# Side-chain replacements in a minibinder against ribosomal protein eL31

Target sequence: MAEERKIFLRLGRIVREKYPRRRRAAGEVRTIRRIVARIMKIDQEKVKIDPLLNEIIWSRGNNPPRRLRISVEYDEEEGLATVKPLFE

Starting binder sequence: MNIDDLEILYNLVLNEFFGGGLLEEFIKSGVLSKRNFEIVENFRKELKKAKESGADMSEYEKKADDFYDAMKKELEQ

Backbone model:
Amino acid sequence: MAEERKIFLRLGRIVREKYPRRRRAAGEVRTIRRIVARIMKIDQEKVKIDPLLNEIIWSRGNNPPRRLRISVEYDEEEGLATVKPLFE
Amino acid sequence: MNIDDLEILYNLVLNEFFGGGLLEEFIKSGVLSKRNFEIVENFRKELKKAKESGADMSEYEKKADDFYDAMKKELEQ
């Protein structure tokens, strides 16, 4: 059984405070994974970042989006959450 | 309140502006101490009142910044 959650994240401040400029895109991916894992109450290793979302985060090098809409699809049977960009 | 929870609360403030309910779910999950539950619930109520009074997204963002600053200062003690 799968369920979907649409989340609007404000990431810019947290990423800038925790990561130097050259690591901010990777830091944003890590931050998203941590947030989603906490919301879905699963281990971070069970959170999968969709390749398109990763591409969006890296599209400007280490200058990732400060705000981001995502869709989180949770597969209860496998315990996996897949994080995709939301274009609405 | 630990720093990870604070980051989650901060990142979800815009969901409250759009009526998502995720902050309420997080609060009700039972992971917060009684004191932290009261602090976060009061913050959620302030956001609700602000929306009812016509606050825009920028005001929600400022409230999130102020909340984060206050809680982070408390954590450093």

The target is large ribosomal subunit protein eL31 from the TACK group of archaea, and the binder is a helical miniprotein of 77 residues. The site on the target combines hydrophobic side chains from a strand (I7, F8, L9) and from helices (L11, I14, I35, I39) with many basic ones, including R5, R10, R13, K18, R34, R38, R67 and R69. The binder meets this surface with helices 1, 2 and 4.

All structures and effects on binding described here are computed from a model of the complex, and none is measured. Each mutant is made from the best design so far, called the parent, and compared with it.

## A64→K and D69→E

Together, A64→K and D69→E in helix 4 are computed to be strongly unfavorable. In the parent, A64 has no steady contact with the target, while D69 forms a salt bridge with target R13. The mutant cannot be placed reliably on the target, so its contacts are unknown. A lysine near target arginines may be repelled, but either replacement could be responsible.

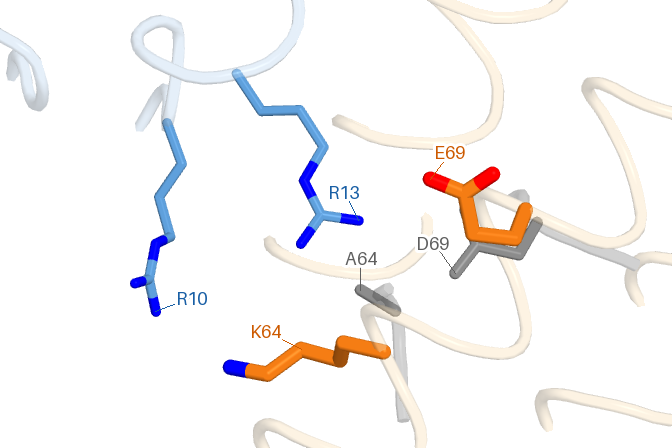
A64→K and D69→E with target R10 and R13; old side chains are gray, new ones orange and target residues blue. In every panel, a dashed line is a polar contact in that particular model; only those that persist from model to model count as bonds in the text.

## Y10→R and D65→E

The mutant with Y10→R and D65→E is predicted to be highly unfavorable. Y10, in helix 1, lies against target R10 and I14 and hydrogen-bonds to that arginine, while D65 in helix 4 pairs with target R10 and R13. No dependable complex emerges for the mutant. Charge repulsion from the new arginine is plausible, though the longer acid may also fit poorly.

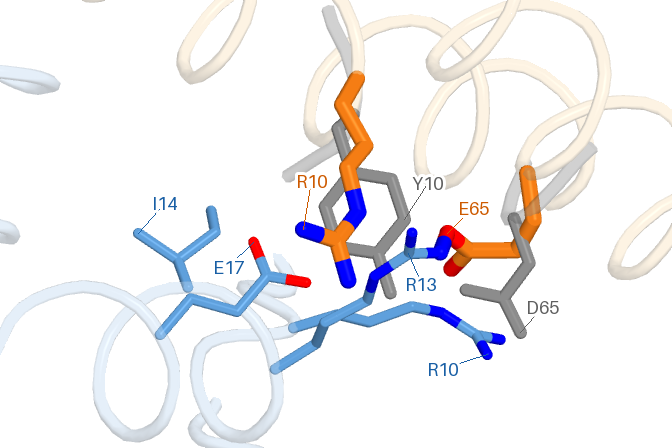
Y10→R and D65→E with target R10, R13, I14 and E17.

## N15→E and D65→E

Combining N15→E with D65→E is computed to be unfavorable. N15, in helix 1, touches target I7 and hydrogen-bonds to the backbone of target F8. Glutamate lacks asparagine's hydrogen-bond donor, which could matter beside a strand. However, the mutant's placement is uncertain, and disturbing the salt bridges of D65 could also explain the loss.

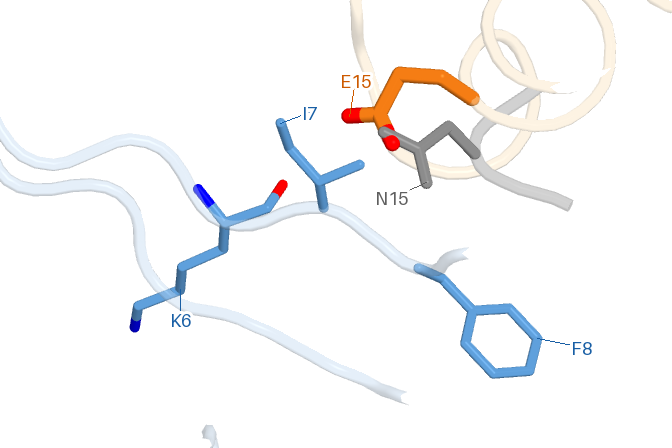
N15→E beside target K6, I7 and F8.

## F18→R and Y68→G

F18→R with Y68→G comes out as strongly unfavorable in the calculation. In the parent, F18 of helix 1 rests on target F8, and Y68 of helix 4 lies along target R13 and hydrogen-bonds to target E17. The mutant has no trustworthy bound structure. Arginine brings positive charge to a basic surface, and glycine removes a side chain and tends to loosen helices, so both may contribute.

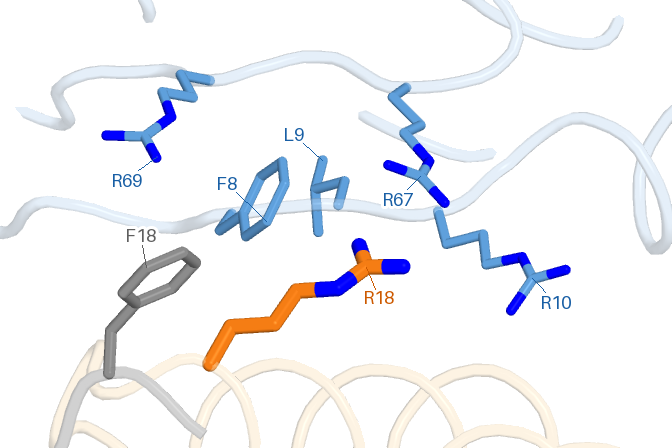
F18→R with target F8, L9, R10, R67 and R69.

## V31→T and Y68→L

The computed effect of V31→T plus Y68→L is unfavorable. V31, in a binder loop, only grazes target R38. Leucine at position 68 cannot reproduce the tyrosine's hydrogen bond to target E17, which offers one explanation, but the mutant's binding mode is unresolved and neither replacement is tested alone.

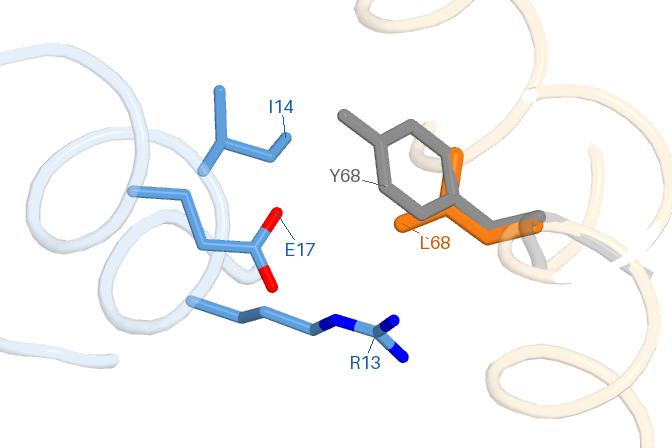
Y68→L with target R13, I14 and E17.

## E25→Q

On its own, E25→Q in helix 2 is computed to be unfavorable. E25 forms a salt bridge with target R5, and glutamine keeps roughly its shape without the charge. The model no longer settles on a bound arrangement, suggesting that negative charge is useful here.

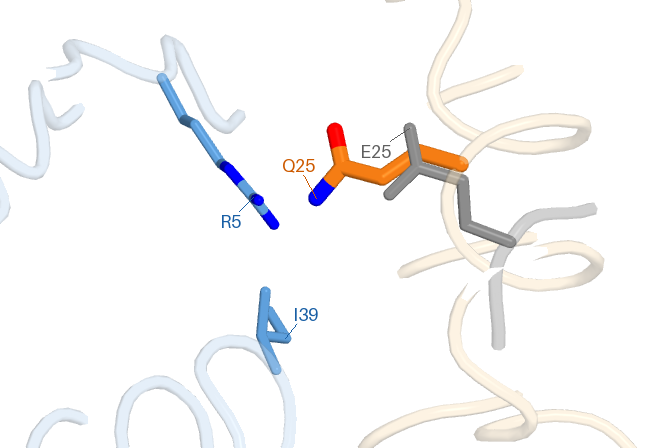
E25→Q with target R5 and I39.

## N11→V and F18→E

N11→V and F18→E, both in helix 1, are together computed to be strongly favorable, and this mutant becomes the parent. N11 touches target L9 and I35, whereas valine keeps the I35 contact with a wholly nonpolar side chain. E18 still lies against target F8, as phenylalanine does, and adds a salt bridge to target R69.

Elsewhere, binder D4 gains contacts with target R34, including a backbone hydrogen bond, and binder L22 takes over from L12 against target I39. Some packing by binder L14 and E61 is lost. A likely reading is that valine suits the hydrophobic patch and glutamate its basic edge, although their contributions cannot be separated.

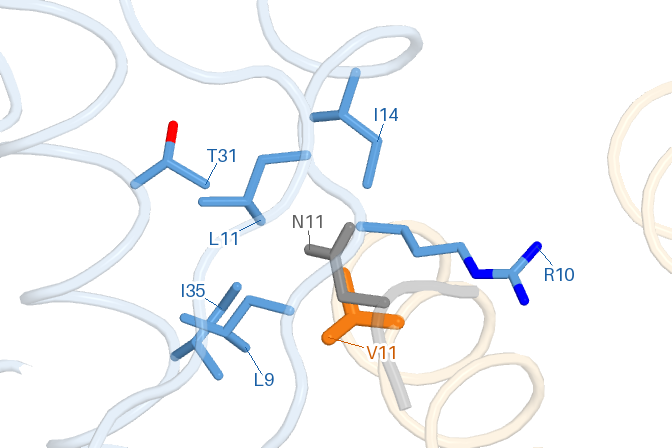
N11→V with target L9, R10, L11, I14, T31 and I35.

## V11→Q and N15→R

Making V11→Q and N15→R gives a strongly unfavorable prediction. The parent has V11 against target I35 and N15 bonded to the backbone of target F8, while the mutant cannot be positioned with confidence. Glutamine returns a polar group to the hydrophobic patch, and arginine adds bulk and positive charge beside the strand. Either might be costly.

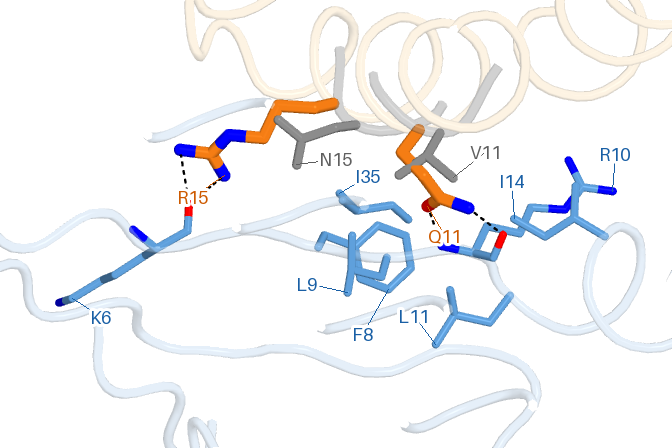
V11→Q and N15→R with target residues including F8, L9, R10 and I35.

## E7→T and D65→Q

E7→T together with D65→Q is computed to be very unfavorable. E7, in helix 1, touches target I14 and forms salt bridges with target K18 and R34. Threonine retains only the I14 contact. Q65 just brushes target R13, with which D65 forms a salt bridge, and binder D4 loses its backbone hydrogen bond. Removing acids from both helices probably accounts for the decline.

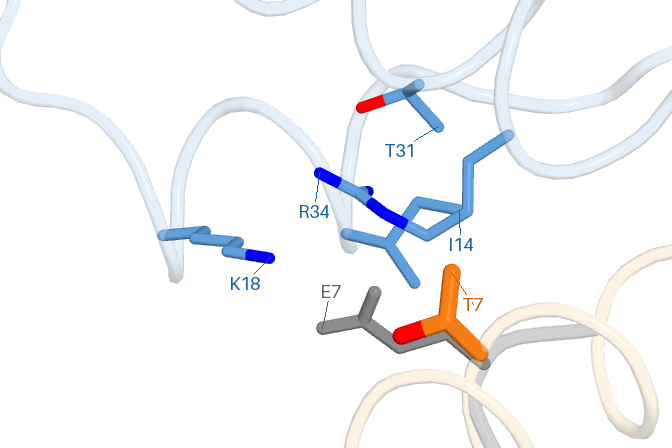
E7→T with target I14, K18, T31 and R34.

## I8→M

The replacement I8→M in helix 1 is predicted to be unfavorable. Both side chains sit against target I35 and R38, but in the mutant binder D4 loses its hold on target R34. New contacts from binder E61 to target R10 and R67 apparently do not compensate. The longer, more flexible methionine may alter how the start of helix 1 sits.

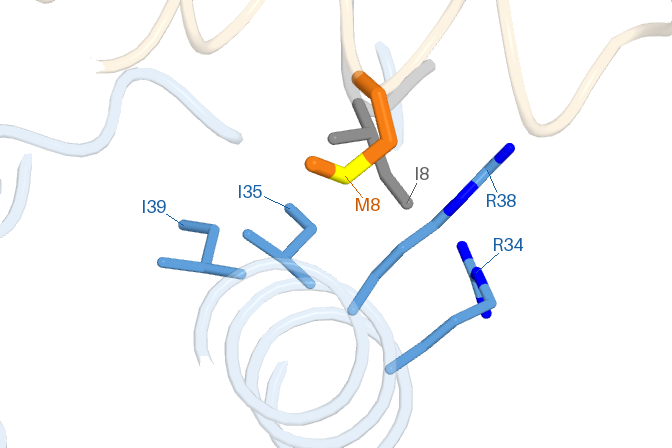
I8→M with target R34, I35, R38 and I39.

## I8→V

I8→V is computed to be about neutral, and the parent keeps isoleucine. Valine preserves the contacts with target I35 and R38, although the backbone hydrogen bond of binder D4 and the contact of binder L22 with target I39 disappear. Set beside methionine, this suggests that a compact, β-branched side chain suits the position.

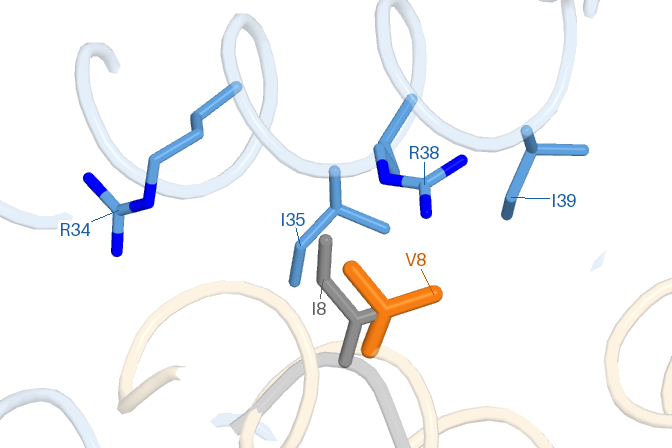
I8→V with target R34, I35, R38 and I39.

## L12→I

Changing L12→I in helix 1 leaves the prediction essentially unchanged and is not carried forward. Either residue only skims target I39. Binder V11 gains a contact with target L11, while binder I8 and L22 lose contacts with target I35 and R5, respectively. Position 12 seems peripheral enough to tolerate this conservative swap.

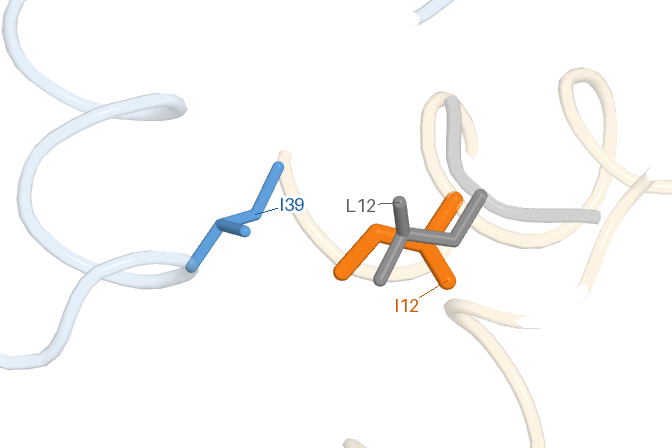
L12→I beside target I39.

## E7→K

The charge reversal E7→K is computed to be unfavorable. Lysine still touches target I14, but gives up the salt bridges to target K18 and R34 and puts a positive charge close to K18. Binder D4 loses its bridges to the same residues. Despite added contacts from helix 4, the result points to a preference for acid at this basic patch.

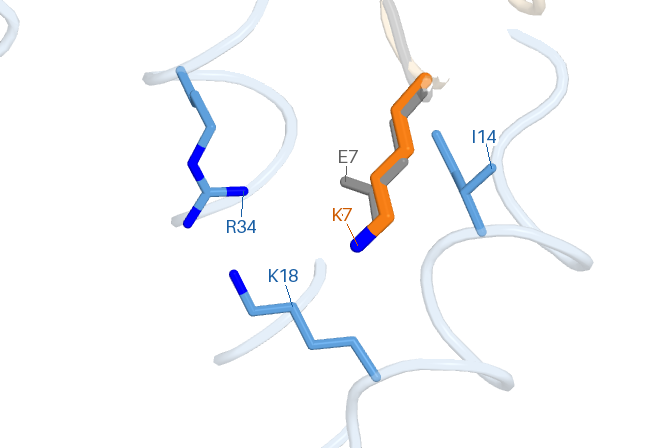
E7→K with target I14, K18 and R34.

## Y10→E

For Y10→E, the computed effect is strongly unfavorable. Glutamate keeps the tyrosine's contacts with target R13 and I14 and even adds a salt bridge to target R10, so the local contacts do not explain the result. Binder D4 does lose interactions with target K18 and R34, and the broad aromatic ring may cover the surface better. Complementary charge alone does not ensure a better prediction.

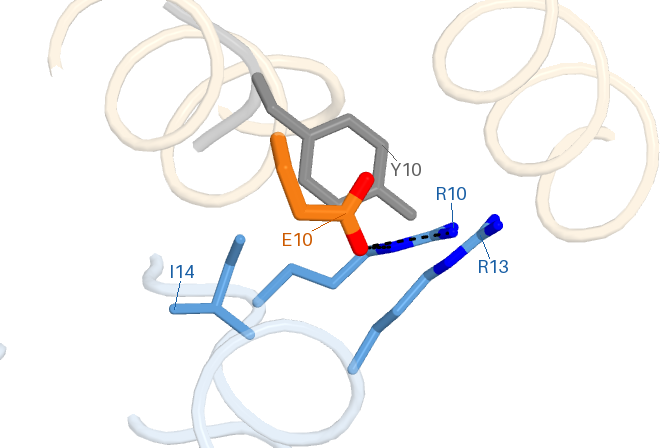
Y10→E with target R10, R13 and I14.

## E25→D

E25→D is computed to be favorable and joins the parent. The shorter aspartate loses the salt bridge to target R5 and has no steady partner, so its own contacts offer no explanation. Elsewhere, binder L12 meets target I39 and binder E18 pairs with target R10, while D4 and L22 give up some contact. Given the glutamine result, negative charge in this region may matter more than the particular bridge.

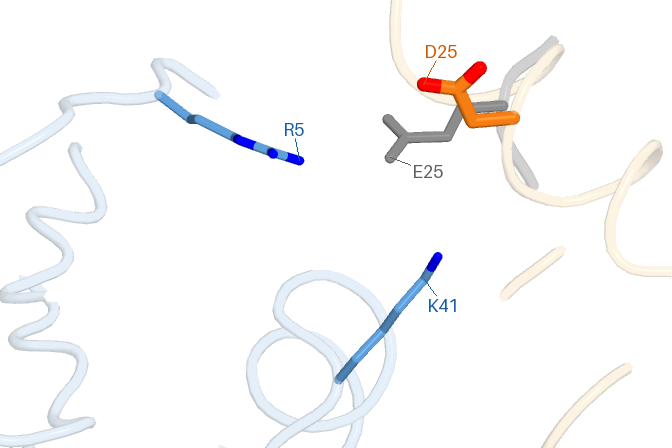
E25→D with target R5 and K41.

## G19→L

G19→L, in the loop after helix 1, is predicted to be highly unfavorable. Glycine makes no steady contact, whereas leucine reaches target K6, I7 and F8. Meanwhile, the salt bridges from binder D4 to target R34 and from binder E18 to target R10 are lost. The turn may need backbone angles that glycine adopts easily, or the added bulk may shift the helix.

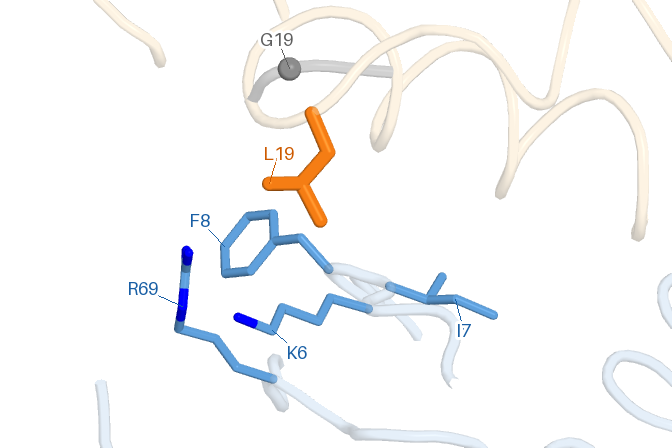
G19→L with target K6, I7, F8 and R69.

## E16→V and N42→K

The pair E16→V in helix 1 and N42→K in helix 3 is computed to be favorable, and both are carried forward. Neither position steadily touches the target before or after. Binder D4 and Y10 regain hydrogen bonds to target R34 and R10, respectively, V11 moves from target I35 to L9, and E18 loses contact with target F8 and R10. The benefit is presumably indirect, and these contacts cannot assign it to either replacement.

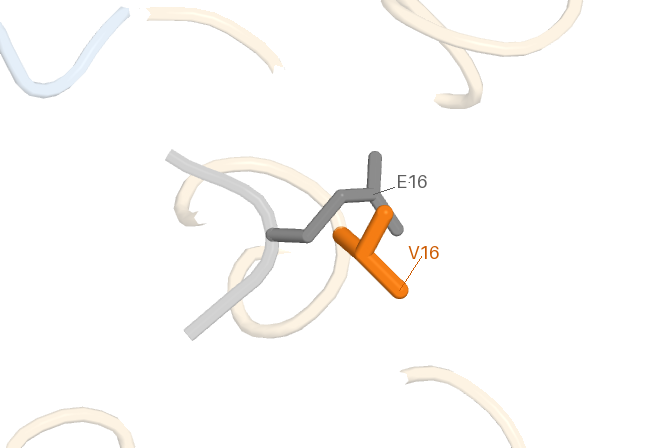
E16→V, with no target residue near enough to be drawn.

## E7→I and F26→L

With E7→I and F26→L, the calculation is strongly unfavorable. Isoleucine touches target I14 and I35 but cannot form the salt bridges to target K18 and R34, and binder D4 loses contacts there too. In helix 2, F26 lies against target R38, whereas leucine merely brushes target I39. Both losses may count, and the added hydrophobic contact does not appear to offset them.

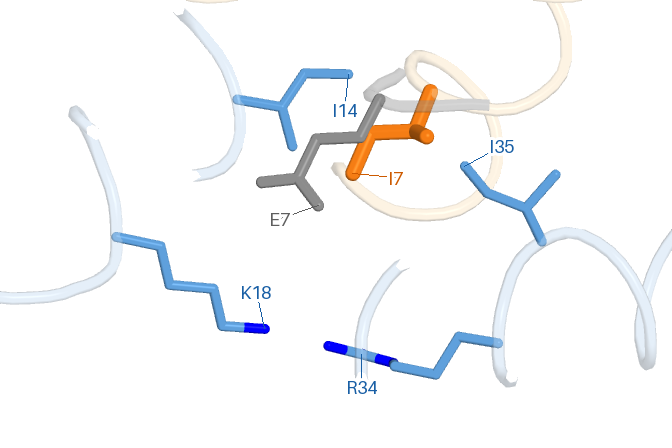
E7→I with target I14, K18, R34 and I35.

## The resulting design and what the target wants

The best design carries N11→V, E16→V, F18→E, E25→D and N42→K. It is computed to be far more favorable than the start, with a confidently predicted interface.

Final sequence: MNIDDLEILYVLVLNVFEGGGLLEDFIKSGVLSKRNFEIVEKFRKELKKAKESGADMSEYEKKADDFYDAMKKELEQ

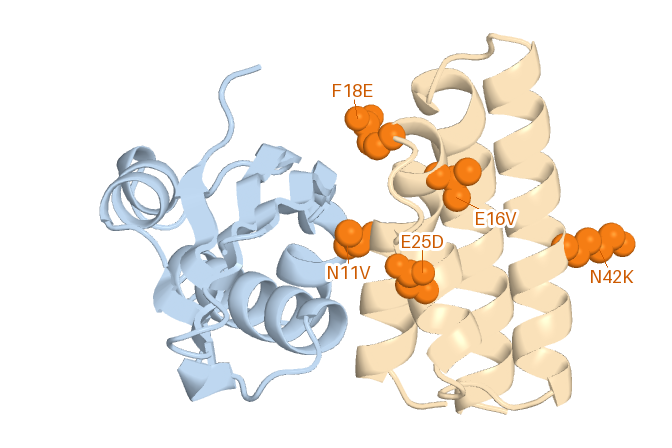
The whole final complex, with the target pale blue, the binder pale orange and side chains that differ from the start as orange spheres.

The predictions favor a helix 1 that presents nonpolar side chains to the target's hydrophobic patch. That means isoleucine or valine at position 8 against target I35 and R38, tyrosine at 10 over target R13 and I14, and valine at 11 near target L9, though V11 is supported only jointly with E18. Binder N15 bonds to the target strand, while L14, L22, F26 and M57 extend the packing.

Around this center, the predictions favor acids facing basic residues. Binder D4 and E7 meet target K18 and R34, D5 meets target R38, and E18 meets target R69. In helix 4, E61, D65 and D69 engage the target's R10, R13 and R67 cluster, while Y68 and K72 hold target E17. Several of these roles rest on modelled contacts or paired replacements alone. At position 25, aspartate is preferred to glutamate, and glutamate to glutamine.

The predictions argue against removing the acid at position 7, putting methionine at 8, trading Y10 for a charged residue or replacing G19 with leucine. Paired replacements also caution against new positive charges facing the basic surface and against losing Y68. An added contact or salt bridge is best judged by what happens across the whole predicted interface.